The binder in this series, a 72-residue miniprotein, covered a surface of strands, loops and a helix edge on a prolyl-tRNA synthetase associated domain-containing protein from Hyphomicrobiales. Leucines, valines, phenylalanines and prolines made much of that surface hydrophobic, with several lysines alongside them.

Target sequence: MQHQIRTISVTALCAAPLAKSGPRRLFRQASGTMESRMTAASENPRHDPLTRDDLSAFLGELGIEAPTRDHPPVFTVEESKSLRDAIPGGHTKNLFLKDKKGRHFLLTVGEDAVIDLKTIHGLIGASGRVSFGKPEQMMDYLGVVPGAVTAFGVINDRDGAVTLIFDEELMAHDVINAHPLTNAATTSIRTSDMKRFVEATGHSFNVLNLSSQGAT

Starting binder sequence: MWELVHILEGPAELYDEDNDAIEFLAYLASYGNNYIALEILRGVKNGKYRIEMKLEEIDGEEKNVLYVYKKQ

Co-folded model of the target and the binder:
Amino acid sequence: MQHQIRTISVTALCAAPLAKSGPRRLFRQASGTMESRMTAASENPRHDPLTRDDLSAFLGELGIEAPTRDHPPVFTVEESKSLRDAIPGGHTKNLFLKDKKGRHFLLTVGEDAVIDLKTIHGLIGASGRVSFGKPEQMMDYLGVVPGAVTAFGVINDRDGAVTLIFDEELMAHDVINAHPLTNAATTSIRTSDMKRFVEATGHSFNVLNLSSQGAT
Amino acid sequence: MWELVHILEGPAELYDEDNDAIEFLAYLASYGNNYIALEILRGVKNGKYRIEMKLEEIDGEEKNVLYVYKKQ
Repeated sequence: MQHQIRTISVTALCAAPLAKSGPRRLFRQASGTMESRMTAASENPRHDPLTRDDLSAFLGELGIEAPTRDHPPVFTVEESKSLRDAIPGGHTKNLFLKDKKGRHFLLTVGEDAVIDLKTIHGLIGASGRVSFGKPEQMMDYLGVVPGAVTAFGVINDRDGAVTLIFDEELMAHDVINAHPLTNAATTSIRTSDMKRFVEATGHSFNVLNLSSQGAT
Repeated sequence: MWELVHILEGPAELYDEDNDAIEFLAYLASYGNNYIALEILRGVKNGKYRIEMKLEEIDGEEKNVLYVYKKQ
């Protein structure tokens, strides 16, 4: 049972005093059972999402060295290429999907990977064909906005709502590069340390051959 | 006055009647490093862009097509 990494520092941060002041406004309606109105009006975020600094602290507690390079948010193909050429390792892109039963998947693949979207559901064990995950769930589960989607986002997925899957070809790299919850930086991490990170968040580390199913 | 400034295409296979142009833009921004899609998302929120998405047949294949208009 042991190595149940309680991620205590993160938990302590979440147990911070702010919990009392935040809900106070929402529960001031203890004047009655306003459940129906509360339900309709309470699409509140579950928590403030963890930040880049929280991620850095989490990685540090695991003894993971993952240098981060700041850069402006990239707005052109040329800017993106220049950045990628300056940073060694496998560069990632992410596909956030949902299936017909409302299960969510995050596929992290190499930036040049080709994924067969018609058949991917069978490979990843989704129920029926998949569709795009909504930006609201992206924020709710992963704490990121479009353009900043990253495998590191599972640090925010406390309930394990997202199944994270890496492409085998990407994970053949010794080092991979991903956004640290913001698109204004890139973090380089060893693939073996990415596994340690993913497992420390309570997620299964899944590697599948996603990118070659259409290339055969 | 609104001018057409971008046309973006993507797969129809991921169409869901509950998905809309915002979800399509989010997919493009995250999956393909499509930085124009990011710019459009921000511009729709602040009124700079107006968008319309249609399912169209292009070269015998159905595709999601997003039309992006910029306010003059």

Every structure and every effect on binding described here came from a computational prediction, not a measurement. Each design made one change to the template, meaning the best design up to that point.

## Design 1: A29->L

A29, in the binder's first helix, rested against target P146. Scoring of A29->L placed its predicted binding below the template's. The model could not settle on a bound arrangement, perhaps because the space beside P146 suited a methyl group and little more.

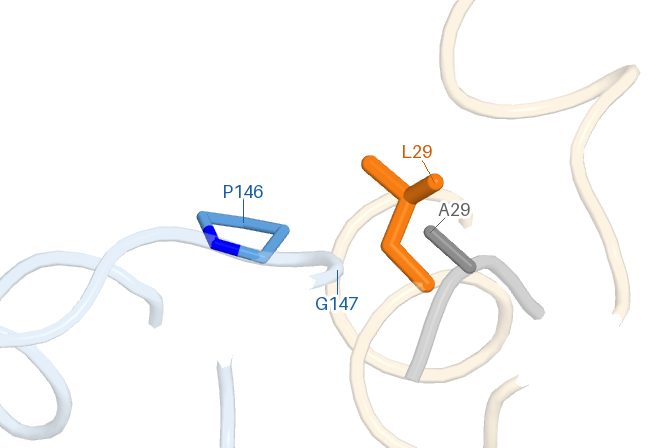
A29->L beside target P146 and G147, with the old side chain in gray, the new one in orange and target residues in blue. The close-ups each come from a single predicted structure, whose polar contacts are dashed; the text counts only contacts that most of the models share.

## Design 2: D18->W

The binder's loop residue D18 only grazed target K134. Introduced into the template, D18->W produced a predicted loss in binding. No reliable pose emerged. A small acid near a lysine may have been useful, or the loop may have had trouble housing tryptophan.

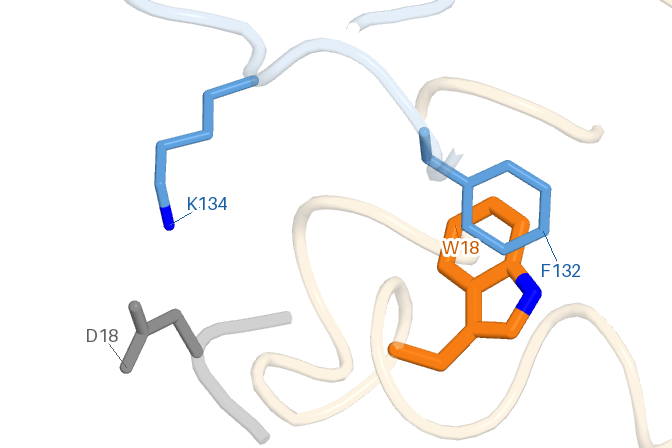
D18->W with target F132 and K134.

## Design 3: V44->L

V44, in the binder's second helix, had no consistent contact with the target. V44->L improved predicted binding, and this design became the template. The binder shifted, but leucine made no consistent contact either, so the contacts did not explain the gain.

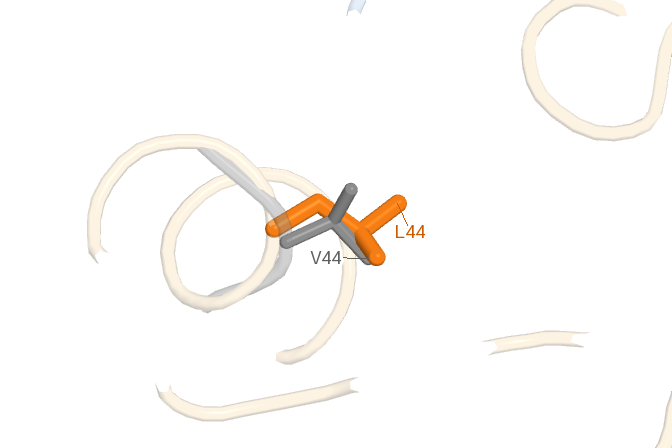
V44->L, with no target residue near enough to be drawn.

## Design 4: Y31->K

Y31, in the binder's first helix, lay against target strand residues K93, N94 and L95. The model gave reason to expect that Y31->K made binding much weaker, and it could not place the binder with confidence. Lysine removed the aromatic ring and probably brought a positive charge near target K93.

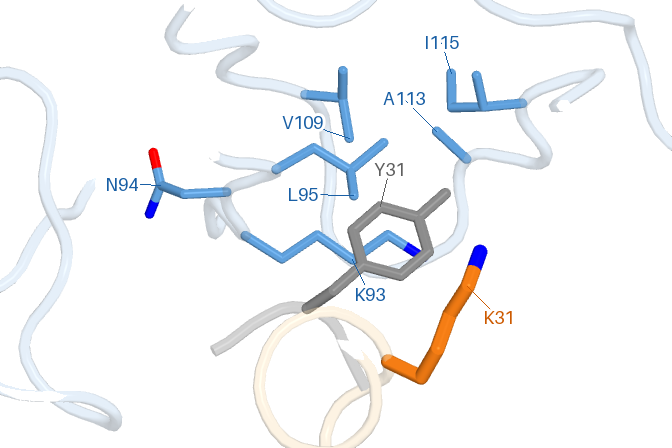
Y31->K among target K93, N94, L95 and I115.

## Design 5: E13->D

E13, in a binder loop, touched target K118. Following E13->D, predicted binding was essentially unaltered, and the template stayed. Aspartate still reached K118, while a shifted pose brought binder I51 against target V10. The extra length of glutamate appeared to matter little.

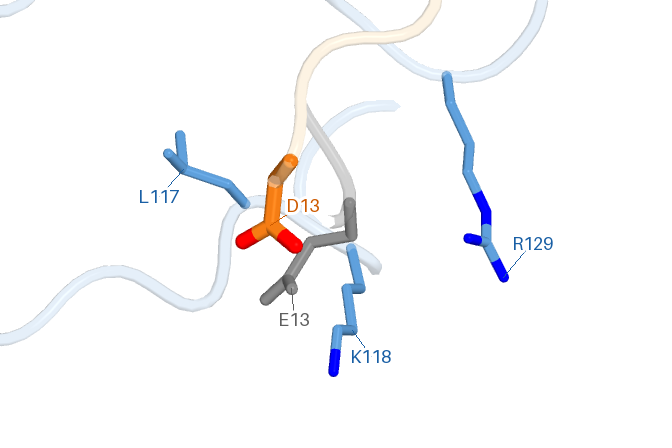
E13->D near target L117, K118 and R129.

## Design 6: Y31->M

Y31->M replaced the binder's ring beside target K93, N94 and L95 with a flexible, nonpolar chain. In terms of predicted binding, it was a step backward from the template. The pose was uncertain, but the loss was smaller than with lysine, suggesting that a hydrophobic chain could do part of the ring's job.

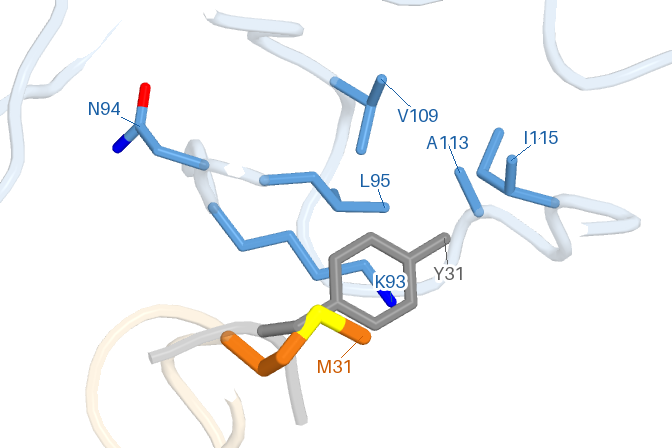
Y31->M with target K93, N94, L95 and V109.

## Design 7: N33->H

The binder's loop residue N33 brushed target E111. Scoring put N33->H below the template in predicted binding. Histidine nevertheless met target K93 and E111 and formed hydrogen bonds to E111 and the backbone of target T92. The binder also moved, and the added contacts did not explain the loss. Polar groups must shed water to pair up, so a new hydrogen bond need not be a net gain.

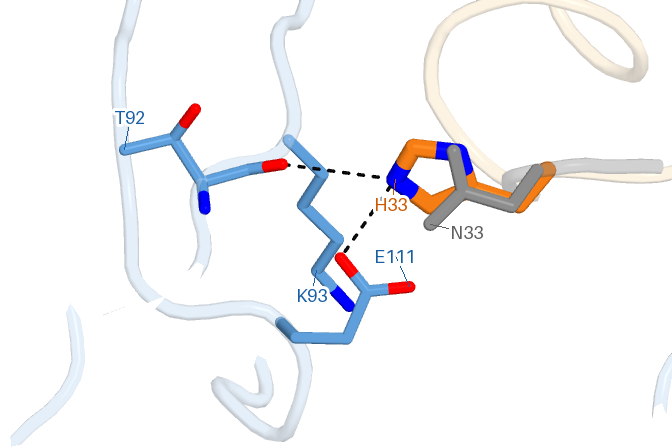
N33->H beside target T92, K93 and E111.

## Design 8: Y31->D

Y31->D put a short acid where the binder's tyrosine had covered target K93, N94 and L95. It produced a large loss in computed binding, with no dependable pose. Both charges had now fared worse here than methionine, which pointed to a need for nonpolar bulk, even with a target lysine nearby.

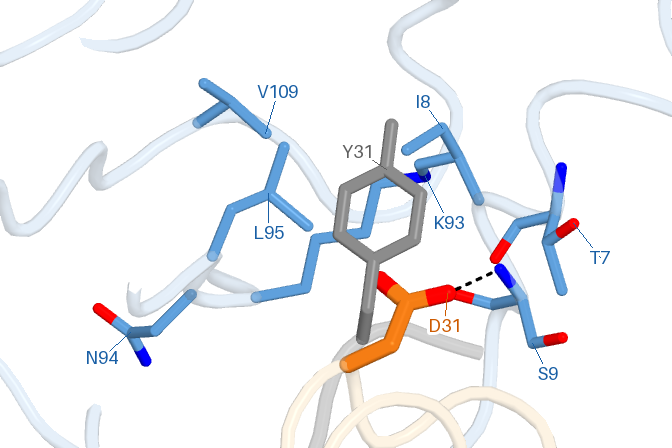
Y31->D with target K93, N94, L95 and V109.

## Design 9: E23->Y

E23, in the binder's first helix, contacted target F132, K134 and P135 and formed a salt bridge with K134. E23->Y weakened predicted binding and left the binder's position unresolved. Losing the charge pair was a likely cause, though the bulkier ring may also have fitted poorly.

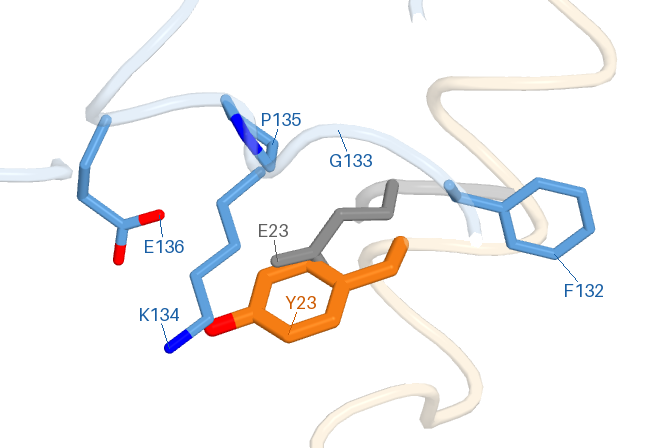
E23->Y along target residues F132 to E136.

## Design 10: A29->V

A29->V placed a branched side chain where the binder's alanine met target P146. There was reason to expect weaker binding from this change, and no convincing pose was found. Valine is less suited to helices than alanine, but helix-friendly leucine had also lost ground, so crowding was the simpler explanation for both.

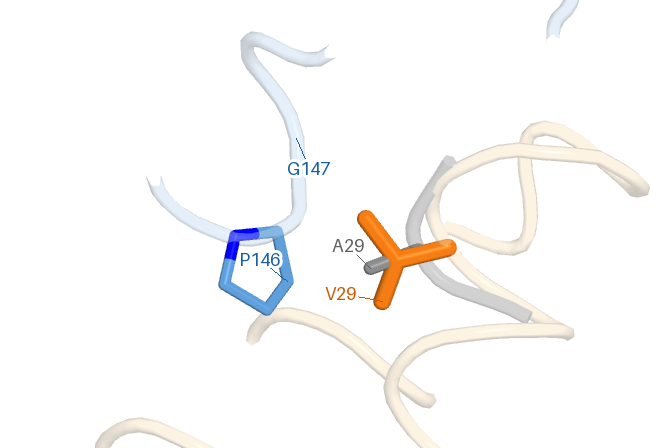
A29->V beside target P146 and G147.

## Design 11: E13->S

E13->S removed the binder's negative charge next to target K118. Following the change, modelled binding was about the same, and the template was kept. Serine only skimmed target S131 and F132. As the pose moved, binder L14 left target F132 and reached K118 and R129, and binder Y15 gained a hydrogen bond to target S131. Either the acid was dispensable or the rearrangement made up for it.

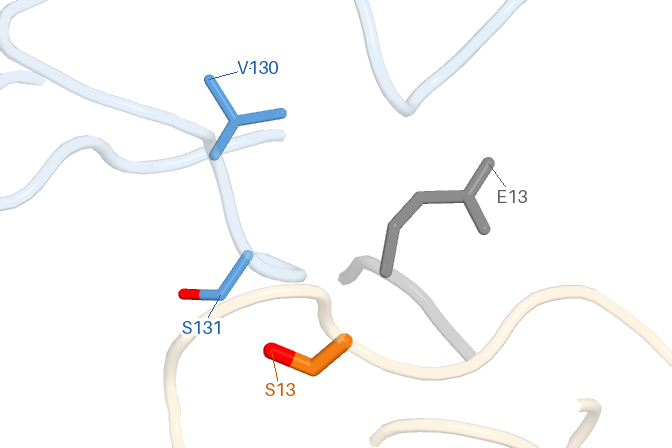
E13->S near target V130 and S131.

## Design 12: L14->Y

The binder's loop residue L14 nestled among target L117, V130 and F132. In terms of predicted binding, L14->Y was a long step backward. The model offered no trustworthy pose. This hydrophobic hollow probably could not accommodate a longer, rigid side chain tipped with a hydroxyl.

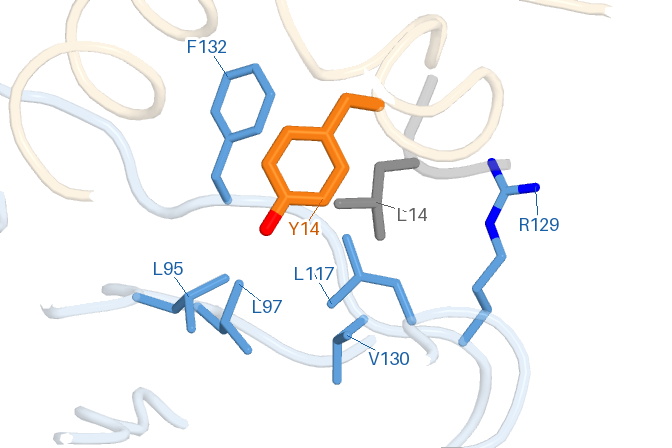
L14->Y among target L95, L97, L117, V130 and F132.

## Design 13: Y35->P

Y35, in the binder's second helix, leaned on target V74, F75 and S80. Scoring of Y35->P placed its predicted binding above the template's, and the change was carried forward. In a shifted pose, proline kept target V74 and F75, gave up S80 and added T76 and V77. Its compact ring may have let this stretch sit closer, and proline is often tolerated near the start of a helix.

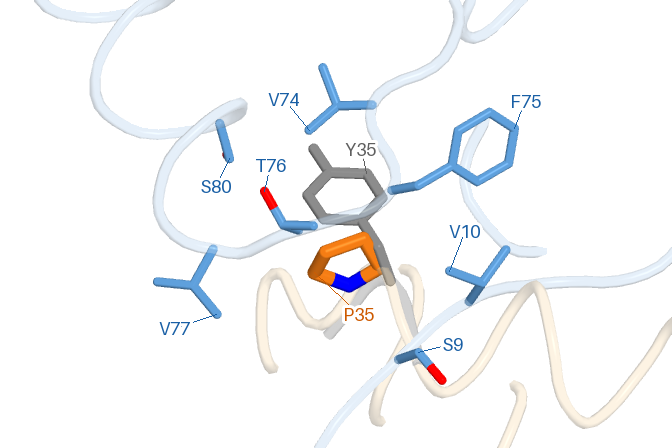
Y35->P with target V74, F75, T76, V77 and S80.

## Design 14: Y15->M

Y15, in a binder loop, lay against target F132. Introduced into the template, Y15->M produced a predicted gain in binding and was kept. Methionine still contacted F132. With the pose adjusted, binder E13 reached target L117, and binder N19 met F132 and hydrogen-bonded to its backbone, while binder S30 lost a backbone hydrogen bond to target N94. A flexible side chain may have helped the loop settle around F132.

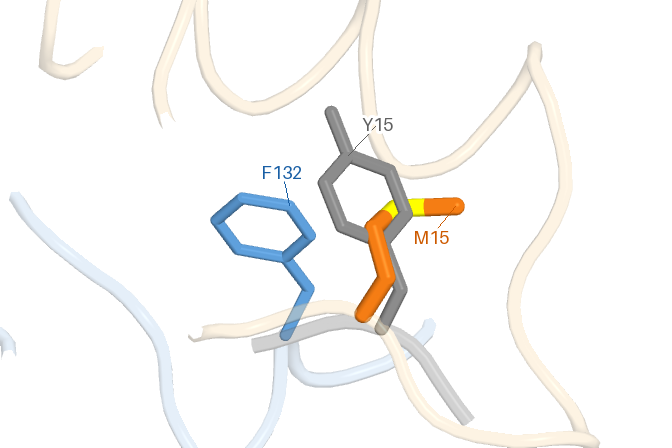
Y15->M beside target F132.

## Design 15: K54->I

K54, in the binder's second strand, made no lasting contact with the target. K54->I improved computed binding and joined the template. Isoleucine only lightly touched target R25, L26 and F27, but the binder shifted and its M53 gained a backbone hydrogen bond with F27. Isoleucine favors strands, so it may have steadied this one for pairing. Removing a positive charge near target R25 could also have helped.

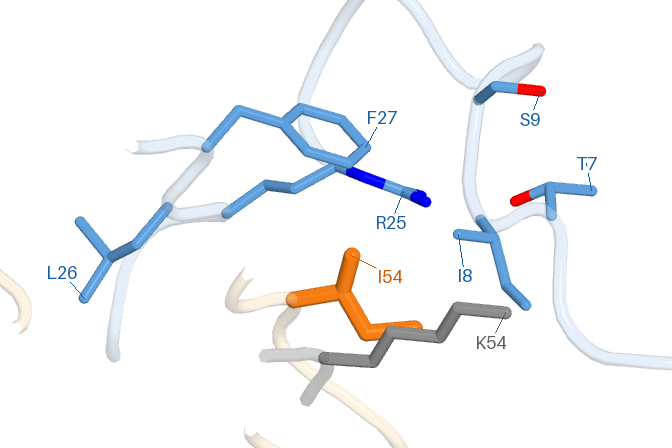
K54->I near target R25, L26 and F27.

## Design 16: I22->W

I22, in the binder's first helix, sat among target M34, R37, M38 and P135. The prediction gave reason to expect that I22->W made binding weaker. Tryptophan kept the same neighbors, while the binder moved, its S30 regaining the backbone bond to target N94 and its L38 meeting target F75 and G147. These contacts did not account for the loss, though the large ring may have forced a poorer overall fit.

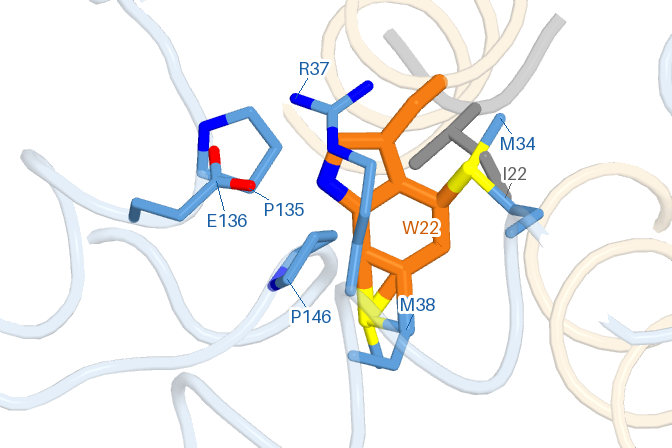
I22->W among target M34, R37, M38 and P135.

## The resulting binder

Design 15 was the best overall. It carried Y15->M/Y35->P/V44->L/K54->I, had a confidently modelled interface and was predicted to bind far better than the start.

Its sequence: MWELVHILEGPAELMDEDNDAIEFLAYLASYGNNPIALEILRGLKNGKYRIEMILEEIDGEEKNVLYVYKKQ

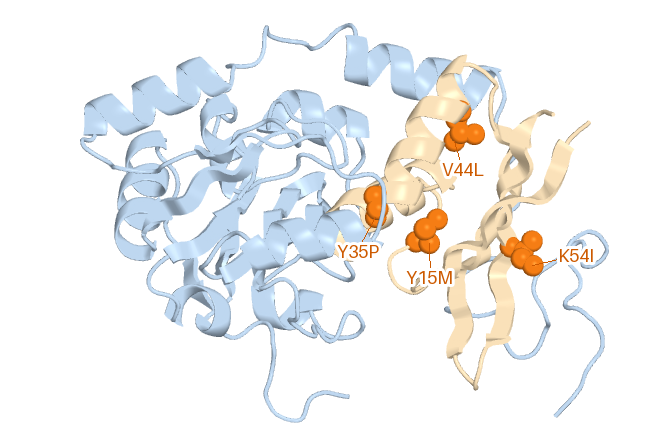
The whole final complex, with the target in pale blue, the binder in pale orange and side chains that differ from the start as orange spheres.

The predictions favored well-fitted hydrophobic side chains at two binder positions above all: leucine at 14, against target L95, L117, V130 and F132, and tyrosine at 31, along target K93 to L95 and I115. Around these, they preferred a small alanine at binder position 29 facing target P146, glutamate at 23 paired with target K134 and R37, and isoleucine at 22. Flexible methionine at 15, compact proline at 35, leucine at 44 and strand-forming isoleucine at 54 each helped, the last with little direct contact. Position 13 accepted glutamate, aspartate or serine about equally.

The binder changes to avoid, by these predictions, were chiefly a charge at 31 and tyrosine at 14, followed by methionine at 31, larger side chains at 29, histidine at 33 and bulky aromatics at 18, 22 or 23.